Target, an anti-sigma factor antagonist from an unclassified Streptomyces (possibly one domain of it): MAKKETKGTDQAVQAGLLSVVTTVDAGIRVVSPTGEIDQQTSEPLRQALDATAPPGPRVVADMSGVSFMDSTGINILIAAHRDLAEAGGWLRLAAPTGPVLHTIRLVGIDTVIDCHDTLRQALNT

Starting binder, a 76-residue minibinder: MNIKEIIKKFGPDHPEEFEYFFYRYLEKAKEAGLDVDEEEFAEVMLQLYIRSSLEEFTEAFILILELLEEKAKKNN

The predicted pose of the binder on its target:
């Protein structure tokens, strides 16, 4: 008998998890990924940052729950920045911490994408 | 750890390309007015390298260099 009901086994072979929550604050999309951003986990983040998604192209990505991001994460943020700007909006980053903040600063993402220490600061700018 | 120590210890598959992007970044960052700690950047770059495919890593660094060029233009 092989009841393939044990989904836990599938998770044992997967690397990293990412959940993405989207809320709206005064017409601004607040996209809040939690976990690790890599090629396997990135699709929900890519979709949440889509420049055509409601309510419009003004987006804050709350990075406070992101524990790691690789080159895929860098590519996603840069692409979203360019797409949102072309749509007449913007992308701002909020509250990156730990190795993610270190990467953002040393790579230079914060020189072209506004980055704020807190979510509230990113929303009130 | 400096770039030579990292290459020797961790042995990236393509050490010449790794080193090229490292020095290219430092040059462009300086032109864009960033004060970059070379050892900190080398460690970040290593983390990106070991956790990404070569294609994703290369694509990201090309985009990073483009960002630094945009920064240099906006500062002037």
């Amino acid at each position: 008998m092989a009841k393939k009901e044990t989904k836990g086994t599938d998770q044992a072979v997967q690397a990293g998890l990412l959940s993405v929550v989207t809320t709206v604050d005064a017409g601004i999309r607040v996209v809040s990924p939690t976990g690790e951003i890599d090629q396997q986990t990135s699709e929900p983040l890519r979709q949440a940052l889509d420049a055509t998604a409601p309510p419009g192209p003004r987006v804050v990505a709350d990075m406070s729950g992101v524990s790691f991001m690789d080159s895929t994460g860098i590519n996603i943020l840069i692409a979203a920045h360019r797409d949102l700007a072309e749509a007449g909006g913007w992308l701002r980053l909020a509250a990156p911490t730990g190795p993610v903040l270190h990467t953002i600063r040393l790579v230079g993402i914060d020189t072209v994408i506004d980055c704020h220490d807190t979510l509230r600061q990113a929303l009130n700018t | 750890m400096n770039i030579k120590e990292i290459i020797k210890k961790f042995g990236p598959d393509h050490p010449e390309e790794f080193e090229y992007f490292f020095y290219r970044y430092l040059e462009k960052a300086k032109e864009a007015g960033l004060d970059v700690d070379e050892e900190e950047f080398a460690e970040v770059m290593l983390q990106l390298y070991i956790r990404s495919s070569l294609e994703e890593f290369t694509e990201a660094f090309i985009l990073i260099l483009e960002l630094l060029e945009e920064k240099a233009k906006k500062n002037n």

The site combined a hydrophobic patch on the target's helices (Ile74, Ile78, Leu106, Val107 and Val112) with polar neighbours such as Asp70, Ser71, Asn75 and Arg82. The binder met it mainly with helices 3 and 4, laying Val44, Leu48, Ala60, Leu63, Ile64 and Leu67 across the surface. Every structure and effect described here came from a computer prediction, and none was measured.

## Design 1: E40M and A60W

After E40M and A60W, the binder was predicted to lose affinity relative to the starting design. Binder Glu40, on helix 3, had only grazed target His102 and Leu106, while Ala60, on helix 4, had rested against target Ser71 and Ile74. The variant could not be placed reliably. Tryptophan may have been too large for a spot that alanine already filled, though the two swaps could not be separated.

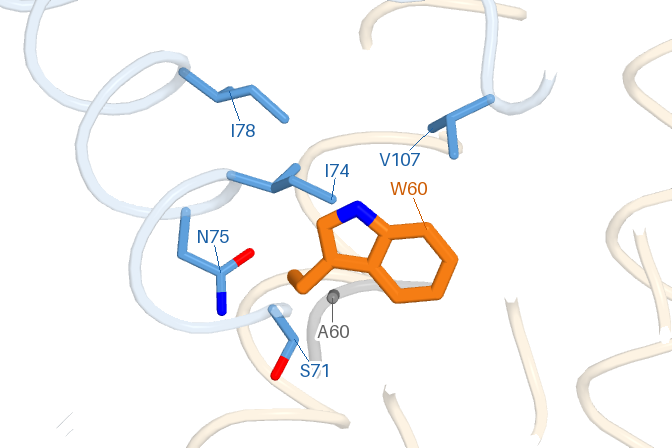
A60W near target Ser71, Ile74 and Asn75, with the old side chain in gray, the new one in orange and target residues in blue. The close-ups each come from a single predicted structure, whose polar contacts are dashed; the text goes by what most predictions agree on, which may be fewer bonds.

## Design 2: R51I and A60N

R51I with A60N weakened predicted binding. Binder Arg51, on helix 3, had lain against target Phe68, and the variant's position on the target was uncertain. Branched isoleucine lacks arginine's reach and charge, while asparagine would bring extra bulk and an amide close to target Ile74. Either could have been costly.

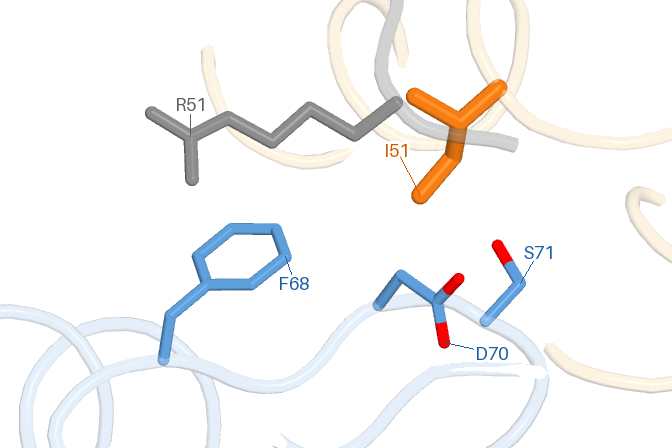
R51I near target Phe68, Asp70 and Ser71, with the variant laid onto the earlier design's pose.

## Design 3: E19R, D35E and F41V

For E19R, D35E and F41V, the computed call on binding was neutral. Binder positions 19 and 35 had no consistent contact with the target, before or after. On helix 3, Val41 settled against target Leu106, which Phe41 had only brushed, but this brought no net benefit. The starting design remained the running best.

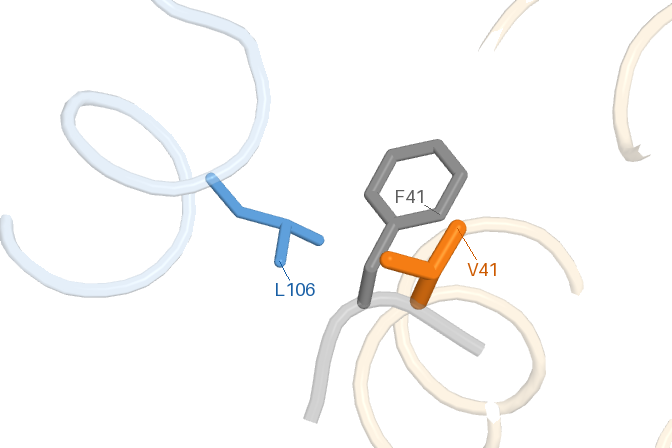
F41V beside target Leu106.

## Design 4: A29Q and K71H

With A29Q and K71H, the binder showed a predicted gain in affinity and became the running best. Ala29, on helix 2, had made no lasting contact, but the longer glutamine hydrogen-bonded to the backbone of target Leu106, while binder Tyr25 lost its bond there. On helix 4, His71 leaned on target Thr111 as Lys71 had. With one hydrogen bond traded for another, the source of the gain was unclear.

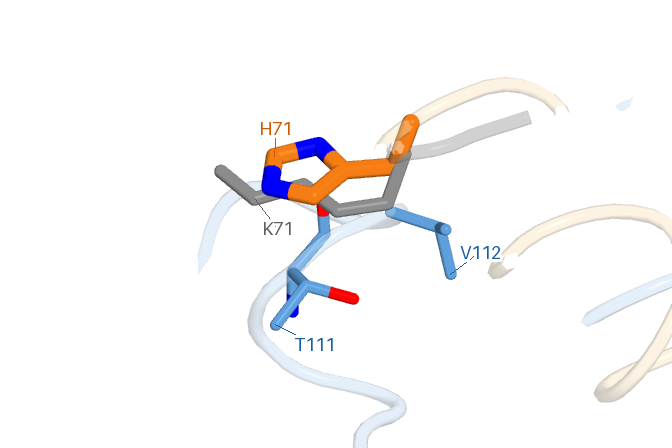
K71H near target Thr111 and Val112.

## Design 5: V36A and E66M

V36A with E66M greatly weakened modelled binding, and no dependable pose emerged. Binder Val36, in a loop, had been just within reach of target Leu106. Glu66, on helix 4, had only light contact with target Arg82 in the running best, but had formed a salt bridge with it at the start. Removing that complementary charge may have mattered.

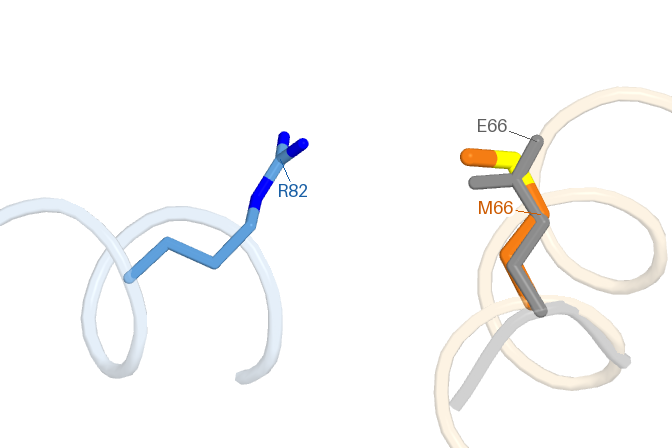
E66M beside target Arg82.

## Design 6: E40D and A60I

The predicted effect of E40D and A60I on binding was strongly unfavorable. In the running best, binder Glu40 lay against target His102 and Leu106, and Ala60 sat close enough for its backbone to hydrogen-bond to target Asn75. The variant's placement was uncertain. Aspartate shortens the reach at 40, and isoleucine could have crowded the close approach at 60.

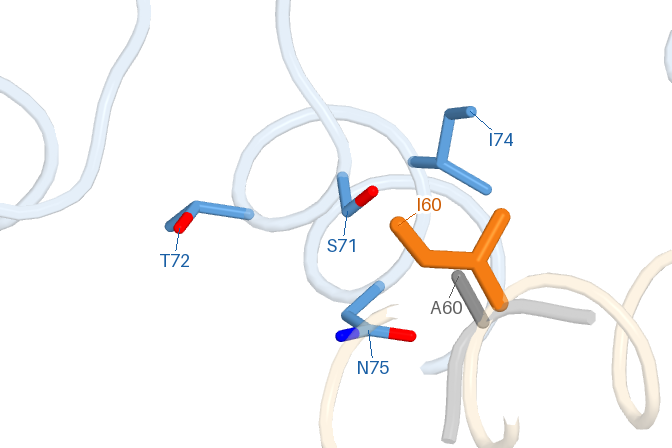
A60I near target Ser71, Ile74 and Asn75, with the variant laid onto the earlier design's pose.

## Design 7: V36A and E59N

After V36A and E59N, predicted affinity fell below that of the running best. Binder Ala36 lost valine's faint contact with target Leu106. On helix 4, Asn59 only skimmed target Asn75, where Glu59 had made firm contact, and binder Arg51 also lost a salt bridge to target Glu36. Both new side chains were shorter, so the loss plausibly reflected thinner coverage of the target.

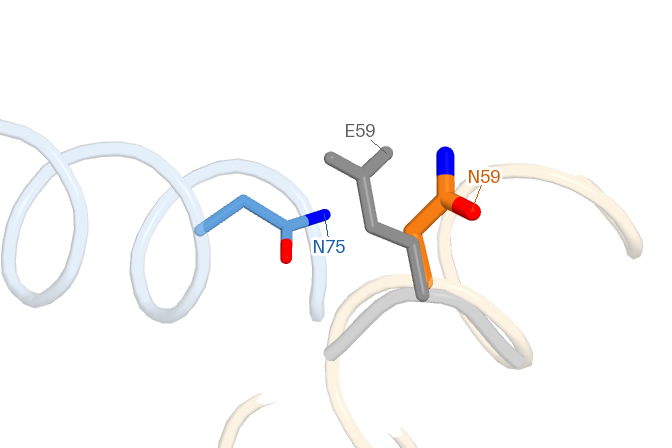
E59N beside target Asn75.

## Design 8: F57Y and I64E

F57Y with I64E sharply weakened predicted binding. Both positions lay on helix 4, where Phe57 had marginal contact with target Ser71 and Ile64 nestled against target Ile74 and Val107. No reliable pose was found. Burying a carboxylate among those hydrophobic residues seemed the likelier problem, although the added hydroxyl at 57 was not tested alone.

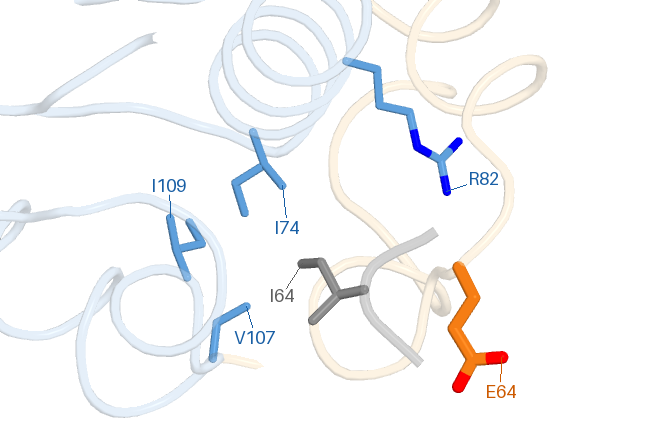
I64E near target Ile74, Val107 and Ile109, with the variant laid onto the earlier design's pose.

## Design 9: Q29K and E40T

For Q29K and E40T, the computed call was strongly unfavorable, and the binding arrangement was uncertain. Binder Gln29 had hydrogen-bonded to the backbone of target Leu106, and a charged lysine may have been a poor substitute for its neutral amide. Threonine, short and branched, may also have failed to reproduce Glu40's contacts with target His102 and Leu106.

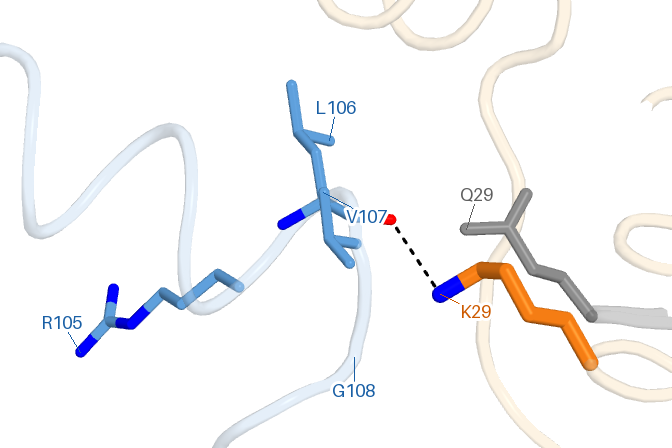
Q29K near target Arg105, Leu106, Val107 and Gly108.

## Design 10: S53P

After S53P, the binder gained predicted affinity and became the running best. Ser53, in the loop before helix 4, had made no regular contact, whereas proline rested against target Gln39. Binder Glu56 left its repulsive position near target Asp70, exchanged a hydrogen bond to target Thr72 for one to Asn75, and joined binder Ser52 in pressing against target Ser71. Binder Ala60 lost its contact with that serine.

As a lone swap, the proline could take the credit. It probably stiffened the loop in a shape that suited this polar edge of the site.

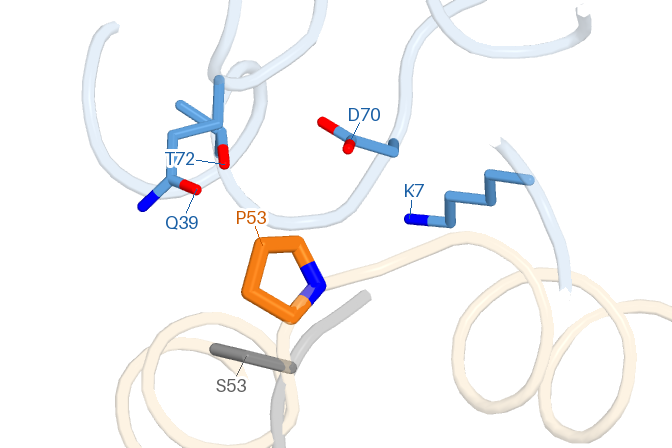
S53P near target Gln39, Asp70 and Thr72, with the old binder laid onto the new pose.

## Design 11: R51Y and E59P

R51Y with E59P greatly weakened predicted binding. Binder Tyr51 kept the contact with target Phe68 but gave up arginine's charge, and Pro59 made only glancing contact with target Asn75. Unlike position 53, position 59 lay within a helix, where proline's missing backbone NH could have disturbed the binding face.

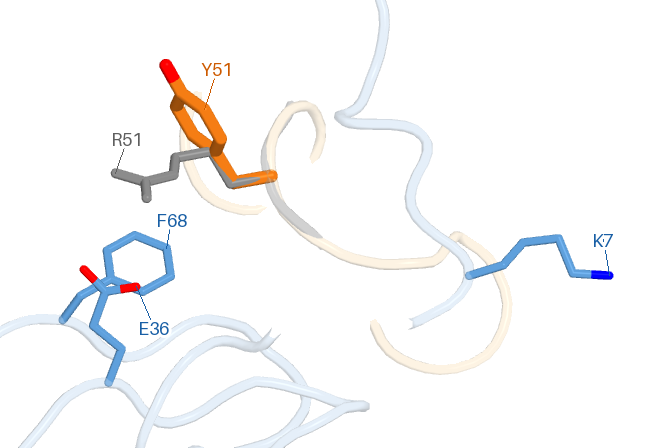
R51Y near target Lys7, Glu36 and Phe68.

## Design 12: E59L and L65I

The call on E59L and L65I was favorable for predicted binding, and both were carried forward. Binder Leu59 lay against target Asn75 as glutamate had, while position 65, also on helix 4, stayed out of the interface. Leucine suits helices and can cover a neighbour without burying a charge, but the unchanged contacts did not establish a cause.

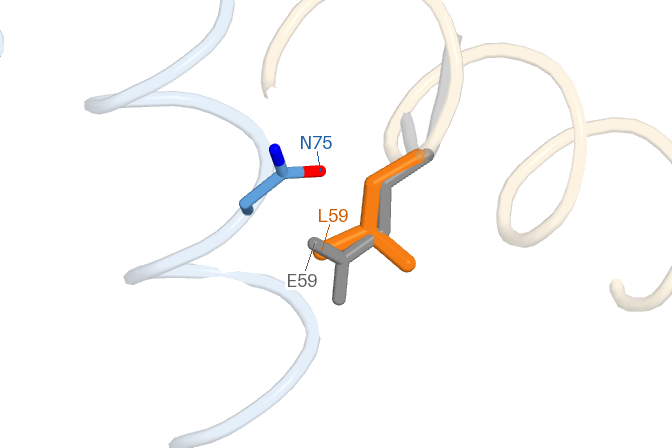
E59L beside target Asn75.

## Design 13: L34F and I64F

After L34F and I64F, the binder showed a large predicted loss in affinity. In the loop, Phe34 met target Thr111 just as leucine had. Binder Phe64 kept target Ile78 and Val107 and reached Gly108, Ile109 and Val112, but lost Ile74. The ring may have fitted the hydrophobic patch poorly despite touching more of it.

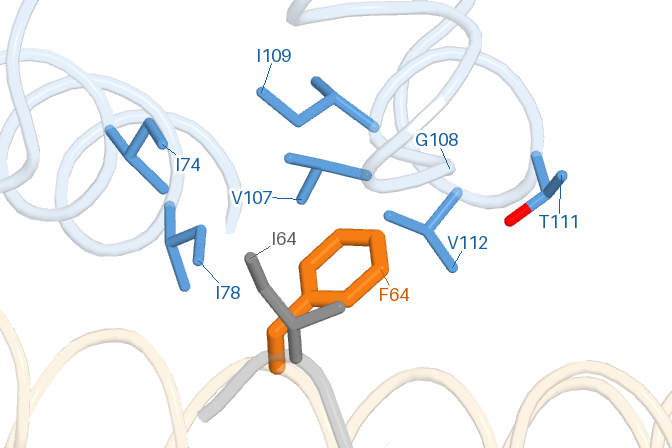
I64F among target Ile74, Ile78, Val107, Ile109 and Val112.

## Design 14: Y25N and A32V

Y25N with A32V, both on helix 2, greatly strengthened predicted binding and gave a new running best. Binder Tyr25 had rested on target Val107 and, by this stage, hydrogen-bonded to its backbone. Asn25 only brushed that residue, and Val32 made a faint new contact with target Thr111.

The gains appeared elsewhere. Binder Phe41 reached target Val107, Leu68 reached target Val112, and Glu70 formed a salt bridge with target Arg82, although binder Leu34 loosened from Thr111. Removing the bulky tyrosine may have let the binder seat more closely, but neither swap was isolated.

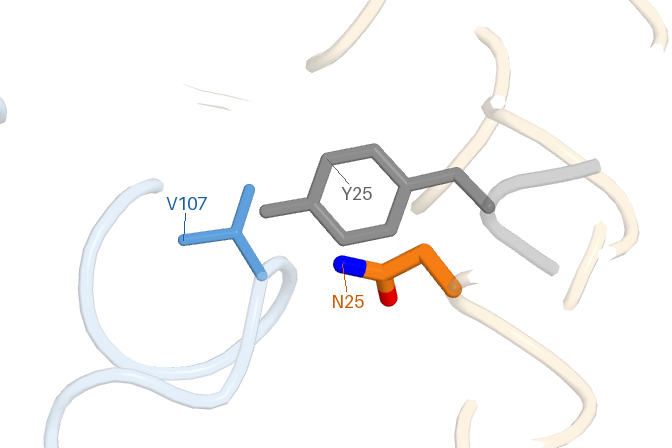
Y25N beside target Val107.

## Design 15: E40L and A60F

For E40L and A60F, the computed verdict on binding was strongly unfavorable. Binder Leu40 kept target Leu106 but lost His102. Phe60 added contacts with target Ser71 and Val107, and His71 gained a hydrogen bond to the backbone of target Thr111. However, binder Ile64, Leu67 and Leu68 lost target Ile74, Arg82 and Val112, respectively. The ring may have propped helix 4 away from the surface.

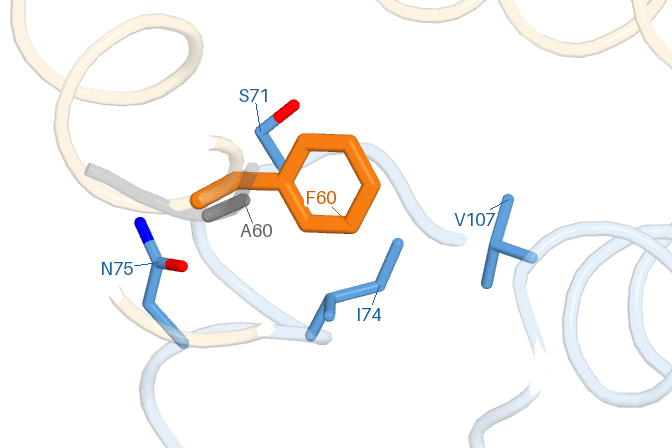
A60F near target Ser71, Ile74, Asn75 and Val107.

## Design 16: L34V, I50L and L63N

After L34V, I50L and L63N, predicted affinity rose, and all three entered the running best. Binder Val34 stayed at the fringe by target Thr111, and position 50, on helix 3, remained out of contact. Asn63 preserved leucine's contact with target Ile78 and added a hydrogen bond to Asn75, while binder Leu67 gained target His81 and Leu68 gained Thr111. An amide suited this border between polar and hydrophobic surface, making L63N a plausible, though unproven, contributor.

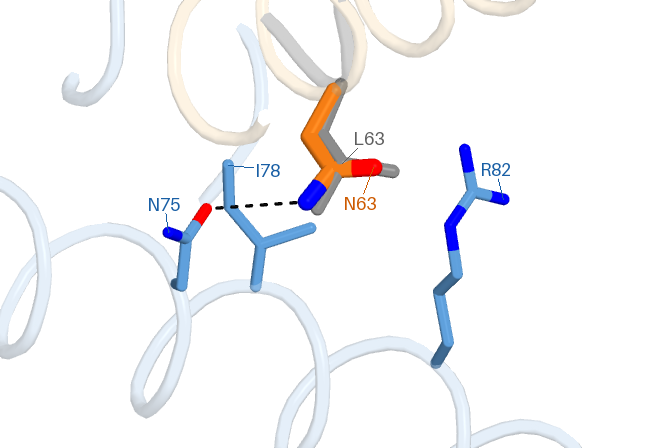
L63N near target Asn75, Ile78 and Arg82.

## Design 17: V44Y and F57R

V44Y with F57R sharply weakened modelled binding. Binder Val44, on helix 3, had fitted against target His102, Thr103 and Leu106, and tyrosine traded His102 for Val107. Arg57, like phenylalanine, only grazed target Ser71. New contacts appeared around target Val107, Gly108 and Thr111, but binder Leu48 lost target Thr103, Ser52 loosened from Ser71, and Asn25 lost a hydrogen bond it had acquired to the Val107 backbone. The larger ring at 44 may have displaced helix 3.

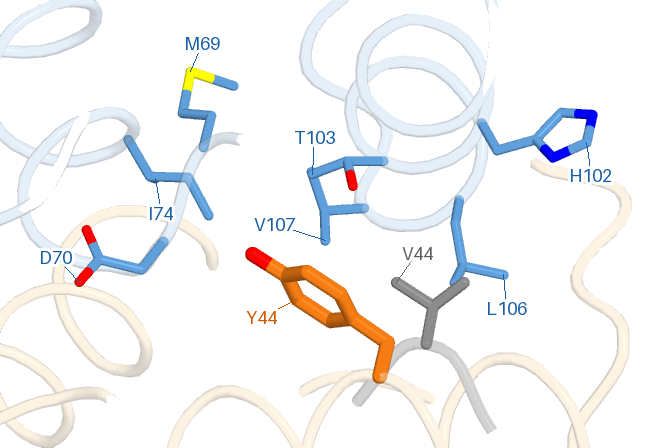
V44Y near target Ile74, His102, Thr103, Leu106 and Val107.

## Design 18: R51K and I64V

The predicted effect of R51K and I64V on binding was neutral, so the running best stood. Binder Lys51 retained both the positive charge and the contact with target Phe68. Val64 kept target Val107 and exchanged Ile74 for Ile78, while Gln29 gained a hydrogen bond to the Val107 backbone. Both swaps preserved side-chain character, which probably explained why they were tolerated.

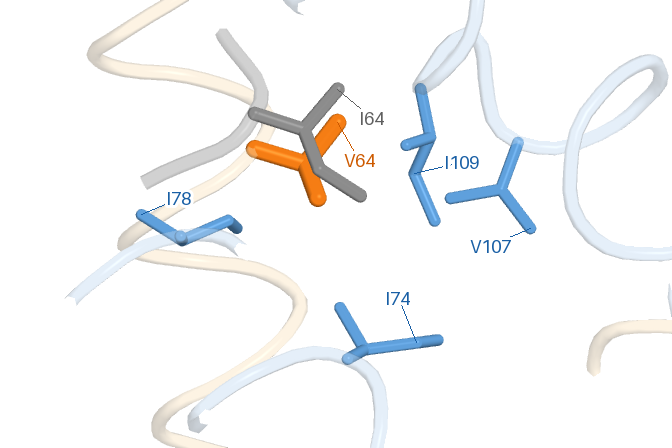
I64V among target Ile74, Ile78, Val107 and Ile109.

## The overall best

Design 16 was the best overall, with a confidently modelled interface and far better predicted binding than the start. It carried Y25N, A29Q, A32V, L34V, I50L, S53P, E59L, L63N, L65I and K71H.

Final binder: MNIKEIIKKFGPDHPEEFEYFFYRNLEKQKEVGVDVDEEEFAEVMLQLYLRSPLEEFTLAFINIIELLEEHAKKNN

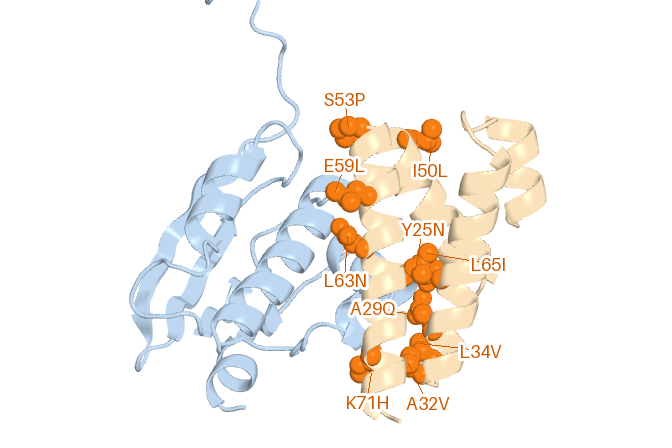
The final complex, with the target in pale blue, the binder in pale orange and side chains that differ from the start as orange spheres.

## What this target wants

The predictions favored a close-fitting aliphatic centre, with binder Val44, Leu48, Ala60, Ile64, Leu67 and Leu68 covering target Ile74, Ile78, Thr103, Leu106, Val107 and Val112. Position 64 tolerated valine, but every design that enlarged Ala60 fared worse.

Around that centre, they favored neutral amides at binder 25 and 29 for the backbone of target Val107 and Leu106, and at 63 for Asn75. Ser52 and Glu56 supplied hydrogen bonds to target Ser71 and Asn75, supported by proline at 53 and leucine at 59. The preferred designs also kept a long, positive side chain at 51 by target Phe68, glutamate at 40 by His102 and Leu106, and glutamates at 66 and 70 facing Arg82.

They disfavored aromatic rings at 44, 60 and 64, a charge at 64, proline within helix 4, and replacement of Glu40. Those swaps all came paired with others, so each warning remained an inference, but together they suggested that a snug fit mattered more than extra bulk.